Designing a minibinder against a Flavobacterium RelE/ParE family toxin

A tryptophan, flanked by aliphatic and acidic side chains, stands out in the largely helical binding site on this type II toxin-antitoxin system RelE/ParE family toxin from Flavobacterium. All structures and binding effects here are model predictions, and experiments might show otherwise.

The target sequence is: MIIYELSRLSKLDLEEIWVWTLDNFSINQADYYIENLIYKIEEHCKHLDNKIVVEQHFLDYKYVLYQSHYIFYLKTSENKISIVRVLHQNRNITRILKNHS

The 68-residue starting binder is: MDFPSFRLFDLDEEEVAELIDLMRDQGWSPRLLAALRRHLAKSPSSEEKRRLIYAFPRFIDRRIAVAR

Computed backbone of the complex, before any changes:
């Protein structure tokens, strides 16, 4: 069973997404988007566990896409991935990830 | 944090400010608290107030969302 953890920065990324969506749309849309983004991470863990997914790579990171956001992750142990960042596709992702250390 | 649900639905502007200060002292992020203040000031519905305070997804601990 592959499990995931959210890094400190990815939690702040999710908070930013929720706040932005709340400000520009509604609380229903904000909750829906975050809940489904988390669901996407959980489903991806199941697919990794079944070893039937071809993982996508960008720089030193792996990722999945949900709607307008890339979810970047790394394998931290045999059965665990860390969600490193959750970034809108219109951001300068290369610059952000290169500064991530 | 155990919020008495009834008290949260009846807060006036000063009580909202006190709640926000308490949440800040407990480590909630400035961005989240600013958003809550803006929307609590606009949202008269008791249901909307409850959702704003408790609705950050349960997969994201609100206190962990603060930069610690």
């Amino acid at each position: 069973m592959i499990i995931y953890e959210l890094s400190r920065l990815s939690k702040l990324d999710l908070e930013e997404i929720w706040v932005w969506t709340l400000d520009n749309f509604s609380i229903n849309q904000a909750d829906y988007y975050i809940e489904n983004l988390i669901y996407k991470i959980e489903e991806h863990c199941k697919h990794l566990d079944n070893k039937i997914v071809v993982e996508q790579h960008f720089l030193d990171y792996k990722y999945v896409l949900y709607q307008s956001h890339y979810i970047f992750y790394l394998k931290t142990s045999e059965n665990k991935i860390s969600i490193v960042r959750v970034l809108h596709q219109n951001r300068n992702i290369t610059r952000i990830l290169k500064n991530h250390s | 944090m155990d919020f008495p649900s009834f008290r949260l639905f009846d807060l006036d502007e000063e009580e909202v400010a006190e709640l926000i200060d308490l949440m800040r002292d407990q480590g909630w992020s400035p961005r989240l608290l600013a958003a809550l203040r803006r929307h609590l000031a606009k949202s008269p519905s008791s249901e909307e107030k409850r959702r704003l305070i408790y609705a950050f997804p349960r997969f994201i601990d609100r206190r962990i969302a603060v930069a610690r």

That tryptophan is the target's Trp18. The binder meets it with Leu32 from helix 2 and Phe56 from helix 3, while Arg38 and Arg51 form salt bridges with the target's Asp23 and Asp31. Each trial is compared with the parent sequence, the best design so far. Mutations are always in the binder.

Trial 1 combines A35P and F59L. Ala35 rests against the target's Val19, and Phe59 against its Ile38. If both are applied, predicted binding goes down. The model finds no reliable placement for the variant. Proline may disrupt helix 2, but the two effects cannot be separated.

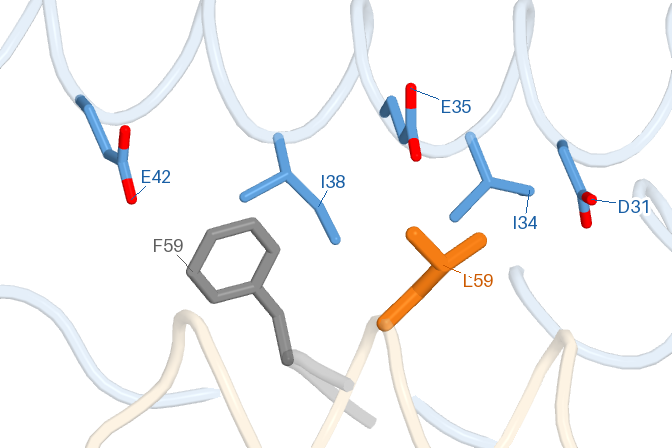
F59L near the target's Ile34, Glu35 and Ile38, with the old side chain gray, the new one orange and target residues blue. Only one of the repeated predictions is pictured each time, with dashes for its possible hydrogen bonds; the text follows the consensus of the predictions, so the two can differ.

Trial 2, F56G, removes a ring that lies against the target's Leu14, Glu15 and Trp18. The modelled interaction keeps about the strength of the parent sequence. Gly56 makes no lasting contact, but the binder shifts and its Ala55 settles against Trp18, which may compensate. The mutation is not kept.

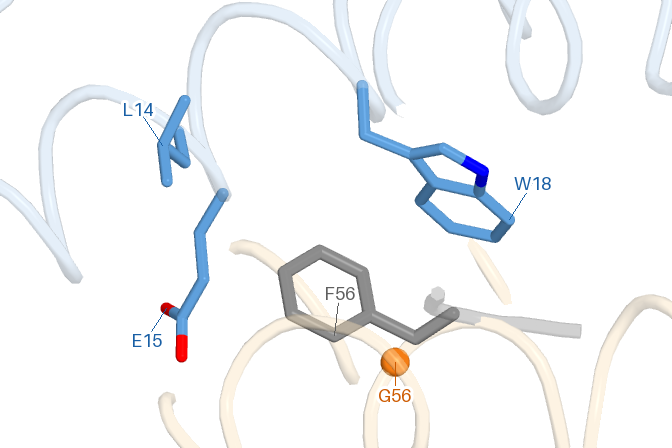
F56G beside the target's Leu14, Glu15 and Trp18.

Trial 3 is R51M. Besides pairing with Asp31, Arg51 touches the target's Ile27 and hydrogen-bonds to its Asn28. The mutation leaves a much weaker predicted binder, with no dependable binding mode. Methionine is long and flexible but uncharged, so the loss of those polar interactions is a likely cause.

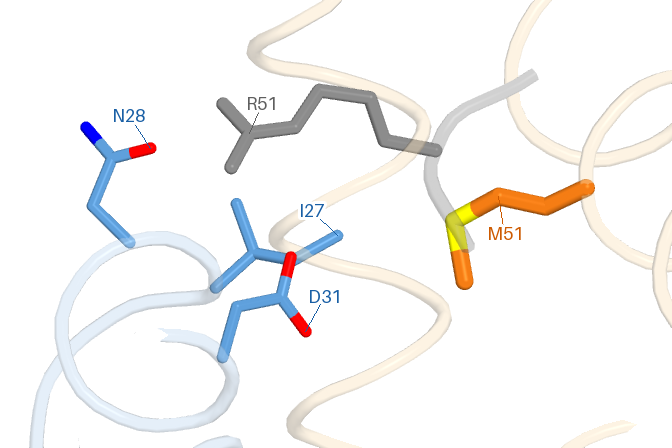
R51M overlaid on the parent's pose, with the target's Ile27, Asn28 and Asp31.

Trial 4, I64V, shortens a side chain that touches the target's Lys11. Given this mutation, the model expects essentially unaltered binding. Val64 has no consistent contact with the target, suggesting that the original one contributes little. The parent sequence stays.

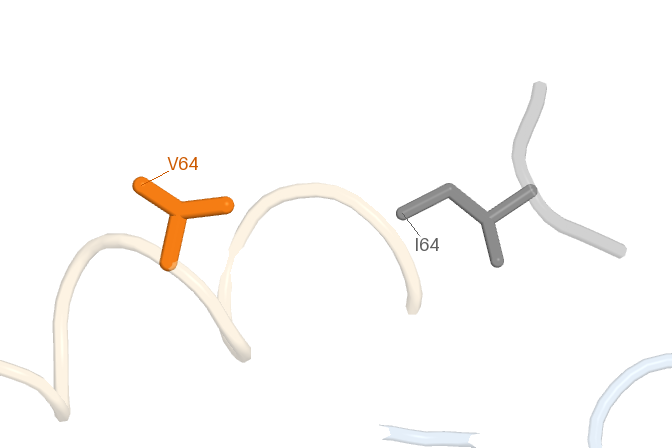
I64V, with the old binder overlaid on the new pose and no target residue close enough to draw.

Trial 5 pairs I60L with R68P. Ile60 leans on the target's Leu14, while the terminal Arg68 has no regular partner. Checked in silico, the pair looks neutral and is set aside. Leu60 touches the target's Lys11 instead, apparently an even exchange, and Pro68 stays out of the interface.

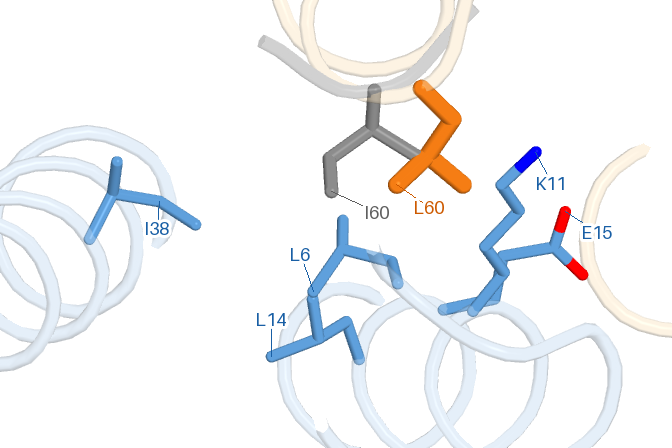
I60L among the target's Leu6, Lys11, Leu14, Glu15 and Ile38.

Trial 6 makes A35L and I60M, at the positions facing the target's Val19 and Leu14. With both applied, predicted binding falls, and the variant's placement is uncertain. Leucine may be too bulky for the space alanine fills, although methionine could also be responsible.

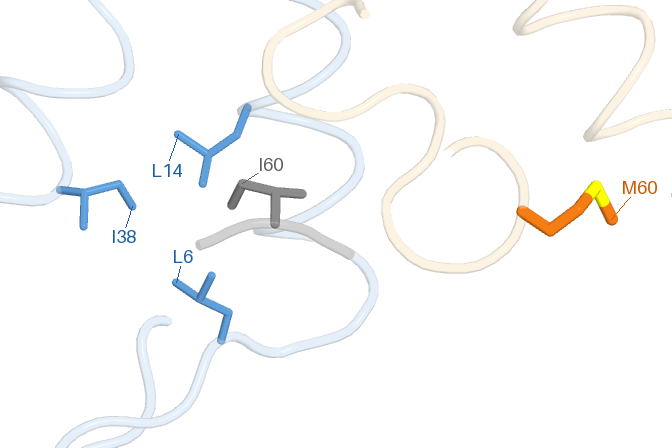
I60M overlaid on the parent's pose, near the target's Leu6, Leu14 and Ile38.

Trial 7, V66L, changes a helix 3 residue that has no persistent target contact. The computed interaction is about as strong as before. Leu66 does not engage the target either, so its extra carbon probably has nothing to add, and the parent sequence stands.

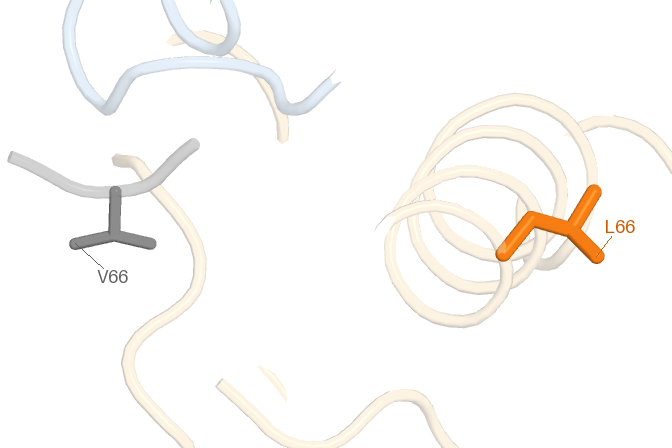
V66L, with the old binder overlaid on the new pose and no target residue within drawing range.

Trial 8 joins R51Y and F56N, replacing both the arginine paired with Asp31 and the ring on Trp18. Together they leave a weaker predicted binder that the model cannot dock with confidence. Losing the charge at position 51 fits trial 3, though asparagine's share is unknown.

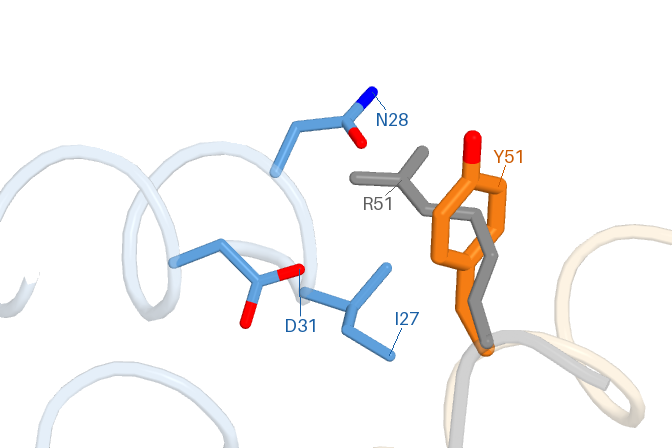
R51Y beside the target's Ile27, Asn28 and Asp31.

Trial 9 introduces F59Y and I60F, where the old residues touch the target's Ile38 and Leu14. Given these mutations, the model expects little change in binding. The binder shifts, and Tyr59 lies along the target's Asp31, Ile34 and Glu35, hydrogen-bonding to the Asp31 backbone. Phe60 meets the target's Leu6 and Lys11, and the binder's Arg63 also reaches Leu6. The new contacts seem only to replace the old, and neither mutation is kept.

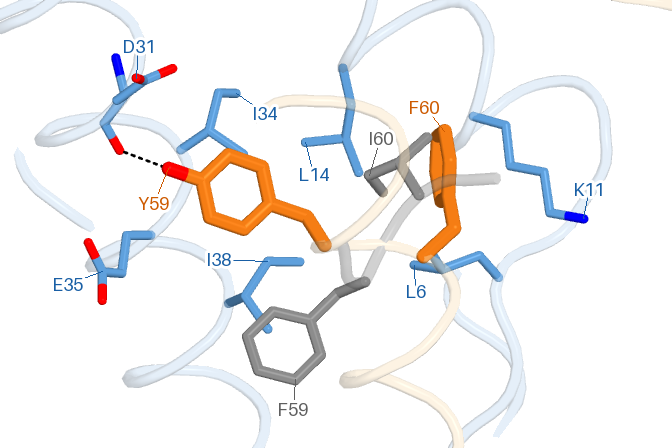
F59Y and I60F with the target's Leu6, Lys11, Leu14, Asp31, Ile34, Glu35 and Ile38.

Trial 10 tests A35K and R51K, altering the contact with the target's Val19 and the group of contacts around its Asp31. In silico, the pair looks like a step down, and no convincing complex emerges. Lys51 preserves the charge, whereas Lys35 puts a long, charged side chain against a hydrophobic one. Every variant lacking Ala35 has scored below its parent, though each carries a second mutation.

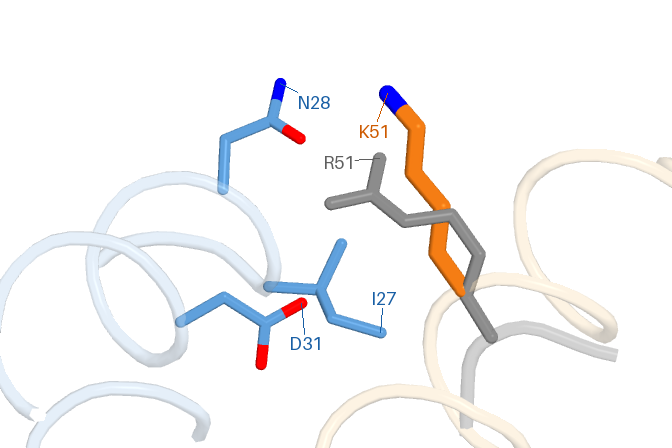
R51K overlaid on the parent's pose, with the target's Ile27, Asn28 and Asp31.

Trial 11 combines A55H and F56H. Ala55 only grazes the target's Trp18, Ile27 and Asp31, while Phe56 covers Leu14, Glu15 and Trp18. If both become histidine, predicted binding stays roughly flat. In a shifted pose, His55 just brushes Asp31, and His56 and the binder's Pro57 meet Trp18. The binder's Asp61 and Arg63 form salt bridges with the target's Lys11 and Glu35. Gains and losses may cancel, and the starting design remains the parent sequence.

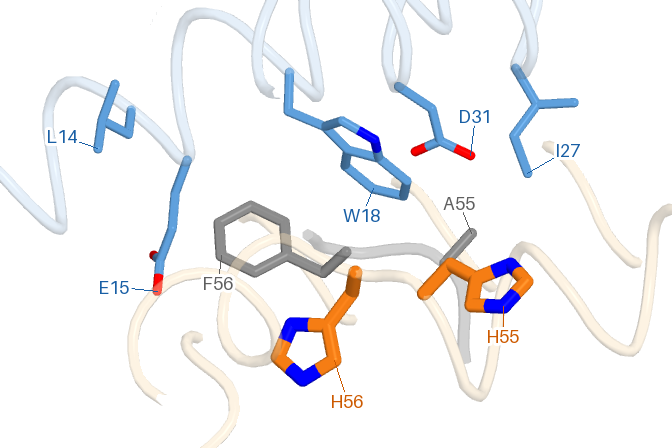
F56H and A55H with the target's Leu14, Glu15, Trp18, Ile27 and Asp31.

Trial 12 makes A55H alone, enlarging that lightly engaged alanine while retaining Phe56. The modelled interaction gains greatly in strength, and this variant becomes the parent sequence. His55 lies against the target's Asp31 and hydrogen-bonds to its Glu35. Elsewhere, the binder's Trp28 settles on the target's Lys11 and Glu15, and the backbone of its Ser29 hydrogen-bonds to Glu15. A ring that can donate a hydrogen bond seems well suited to this acidic patch. Comparison with trial 11 suggests that the benefit depends on the neighboring Phe56.

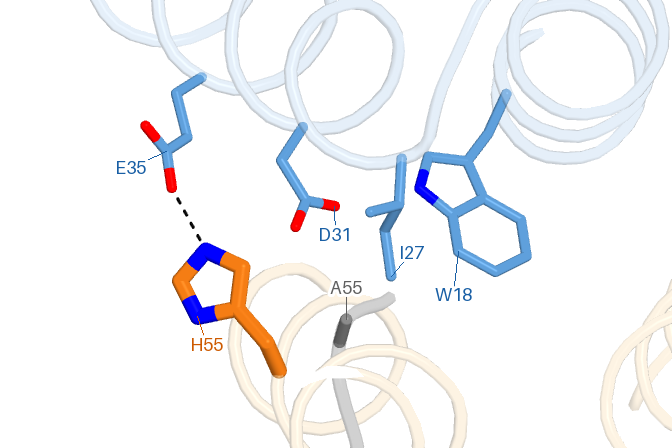
A55H beside the target's Trp18, Ile27, Asp31 and Glu35.

Trial 13, P4R, changes a loop proline with no sustained target contact. It leaves a weaker predicted binder and is dropped. Arg4 finds no partner either, yet the Trp28 contacts and the Ser29 backbone hydrogen bond disappear. The contacts do not explain how the effect travels from position 4.

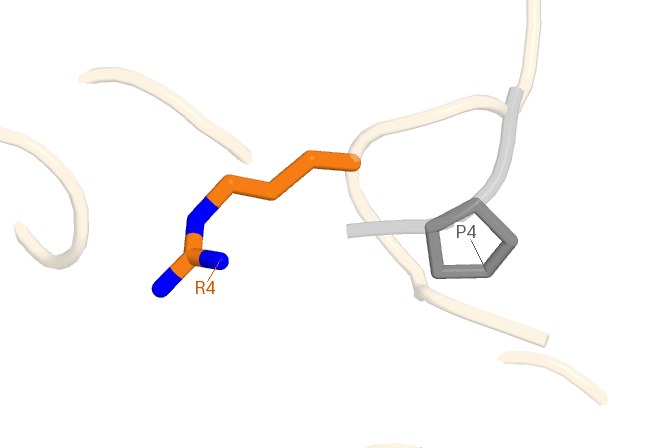
P4R, with no target residue near enough to show.

Trial 14 pairs L32F with R51K. In the parent sequence, Leu32 touches the target's Glu15, Trp18 and Val19, and Arg51 engages its Ile27, Asn28 and Asp31. Given both mutations, the model expects improved binding, and both are carried forward. Phe32 rests on Glu15 and Trp18, while Lys51 keeps Ile27 and the Asp31 salt bridge but gives up Asn28. The binder's Ala67 reaches the target's Glu5, and its Leu36 leaves Trp18. An aromatic ring may fit the tryptophan better, but this trial cannot divide the credit.

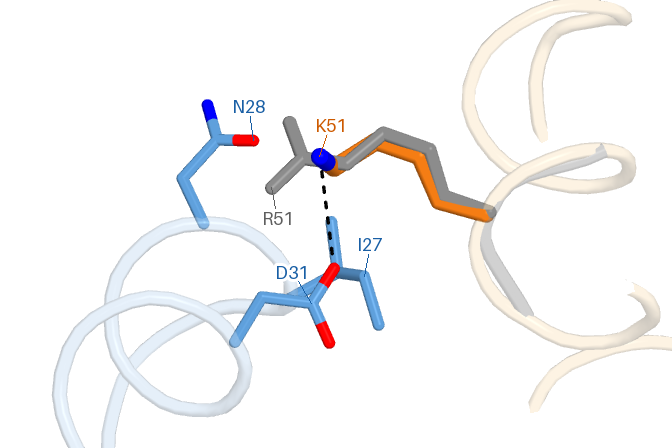
R51K with the target's Ile27, Asn28 and Asp31.

Trial 15, F32L, returns the residue on the target's Glu15 and Trp18 to leucine while keeping Lys51. Checked in silico, it looks like a large downgrade, so Phe32 stays. Leu32 touches the same two residues, and the binder's Ile60 picks up the target's Leu14, but the Trp28 contacts and the Ser29 backbone hydrogen bond are lost. Phenylalanine thus matters in this background, perhaps by seating the adjoining loop. Lysine shows no evident benefit of its own.

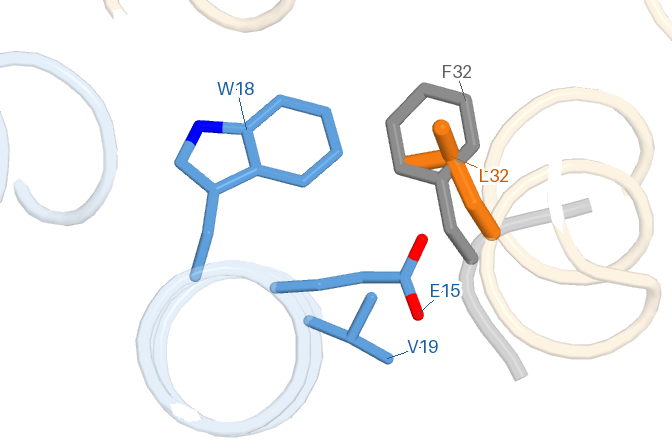
F32L beside the target's Glu15, Trp18 and Val19.

Trial 16 is F56L, at a ring that now touches the target's Glu15, Trp18 and Ile34. If it is applied, predicted binding drops steeply, and the model no longer settles on a pose. Since the starting design tolerates glycine here, the need for phenylalanine probably belongs to the later interface, in agreement with trials 11 and 12.

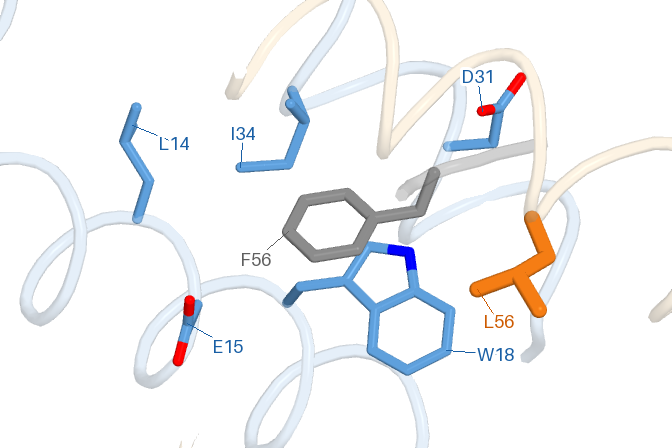
F56L among the target's Leu14, Glu15, Trp18, Asp31 and Ile34.

The best design is that of trial 14, carrying L32F, R51K and A55H. Its interface is modelled with confidence, and it is predicted to bind far better than the starting design.

Its sequence is: MDFPSFRLFDLDEEEVAELIDLMRDQGWSPRFLAALRRHLAKSPSSEEKRKLIYHFPRFIDRRIAVAR

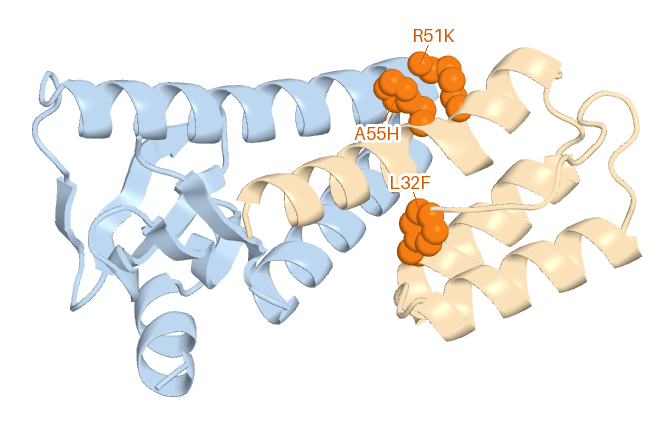
The final complex, with the target pale blue, the binder pale orange and the side chains that differ from the start as orange spheres.

Against this target, the predictions favor phenylalanines at binder positions 32 and 56, both lying on the target's Trp18 and Glu15, and a histidine at 55 that reaches its Asp31 and Glu35. They favor a positive side chain at 51, arginine or lysine, to pair with Asp31, and more tentatively a small one at 35, opposite Val19. The binder's Trp28 and Ser29 grip Glu15 in the best designs, while its Arg31, Arg38 and Arg63 pair with the target's Glu16, Asp23 and Glu42, though none of these is tested by mutation. Positions 64, 66 and 68 appear tolerant of the substitutions tried, and 59 and 60 accept some alternatives without gain. The predictions argue against an uncharged residue at 51, leucine at 32 or 56 in the final interface, and arginine in place of Pro4, even though that residue makes no steady contact with the target.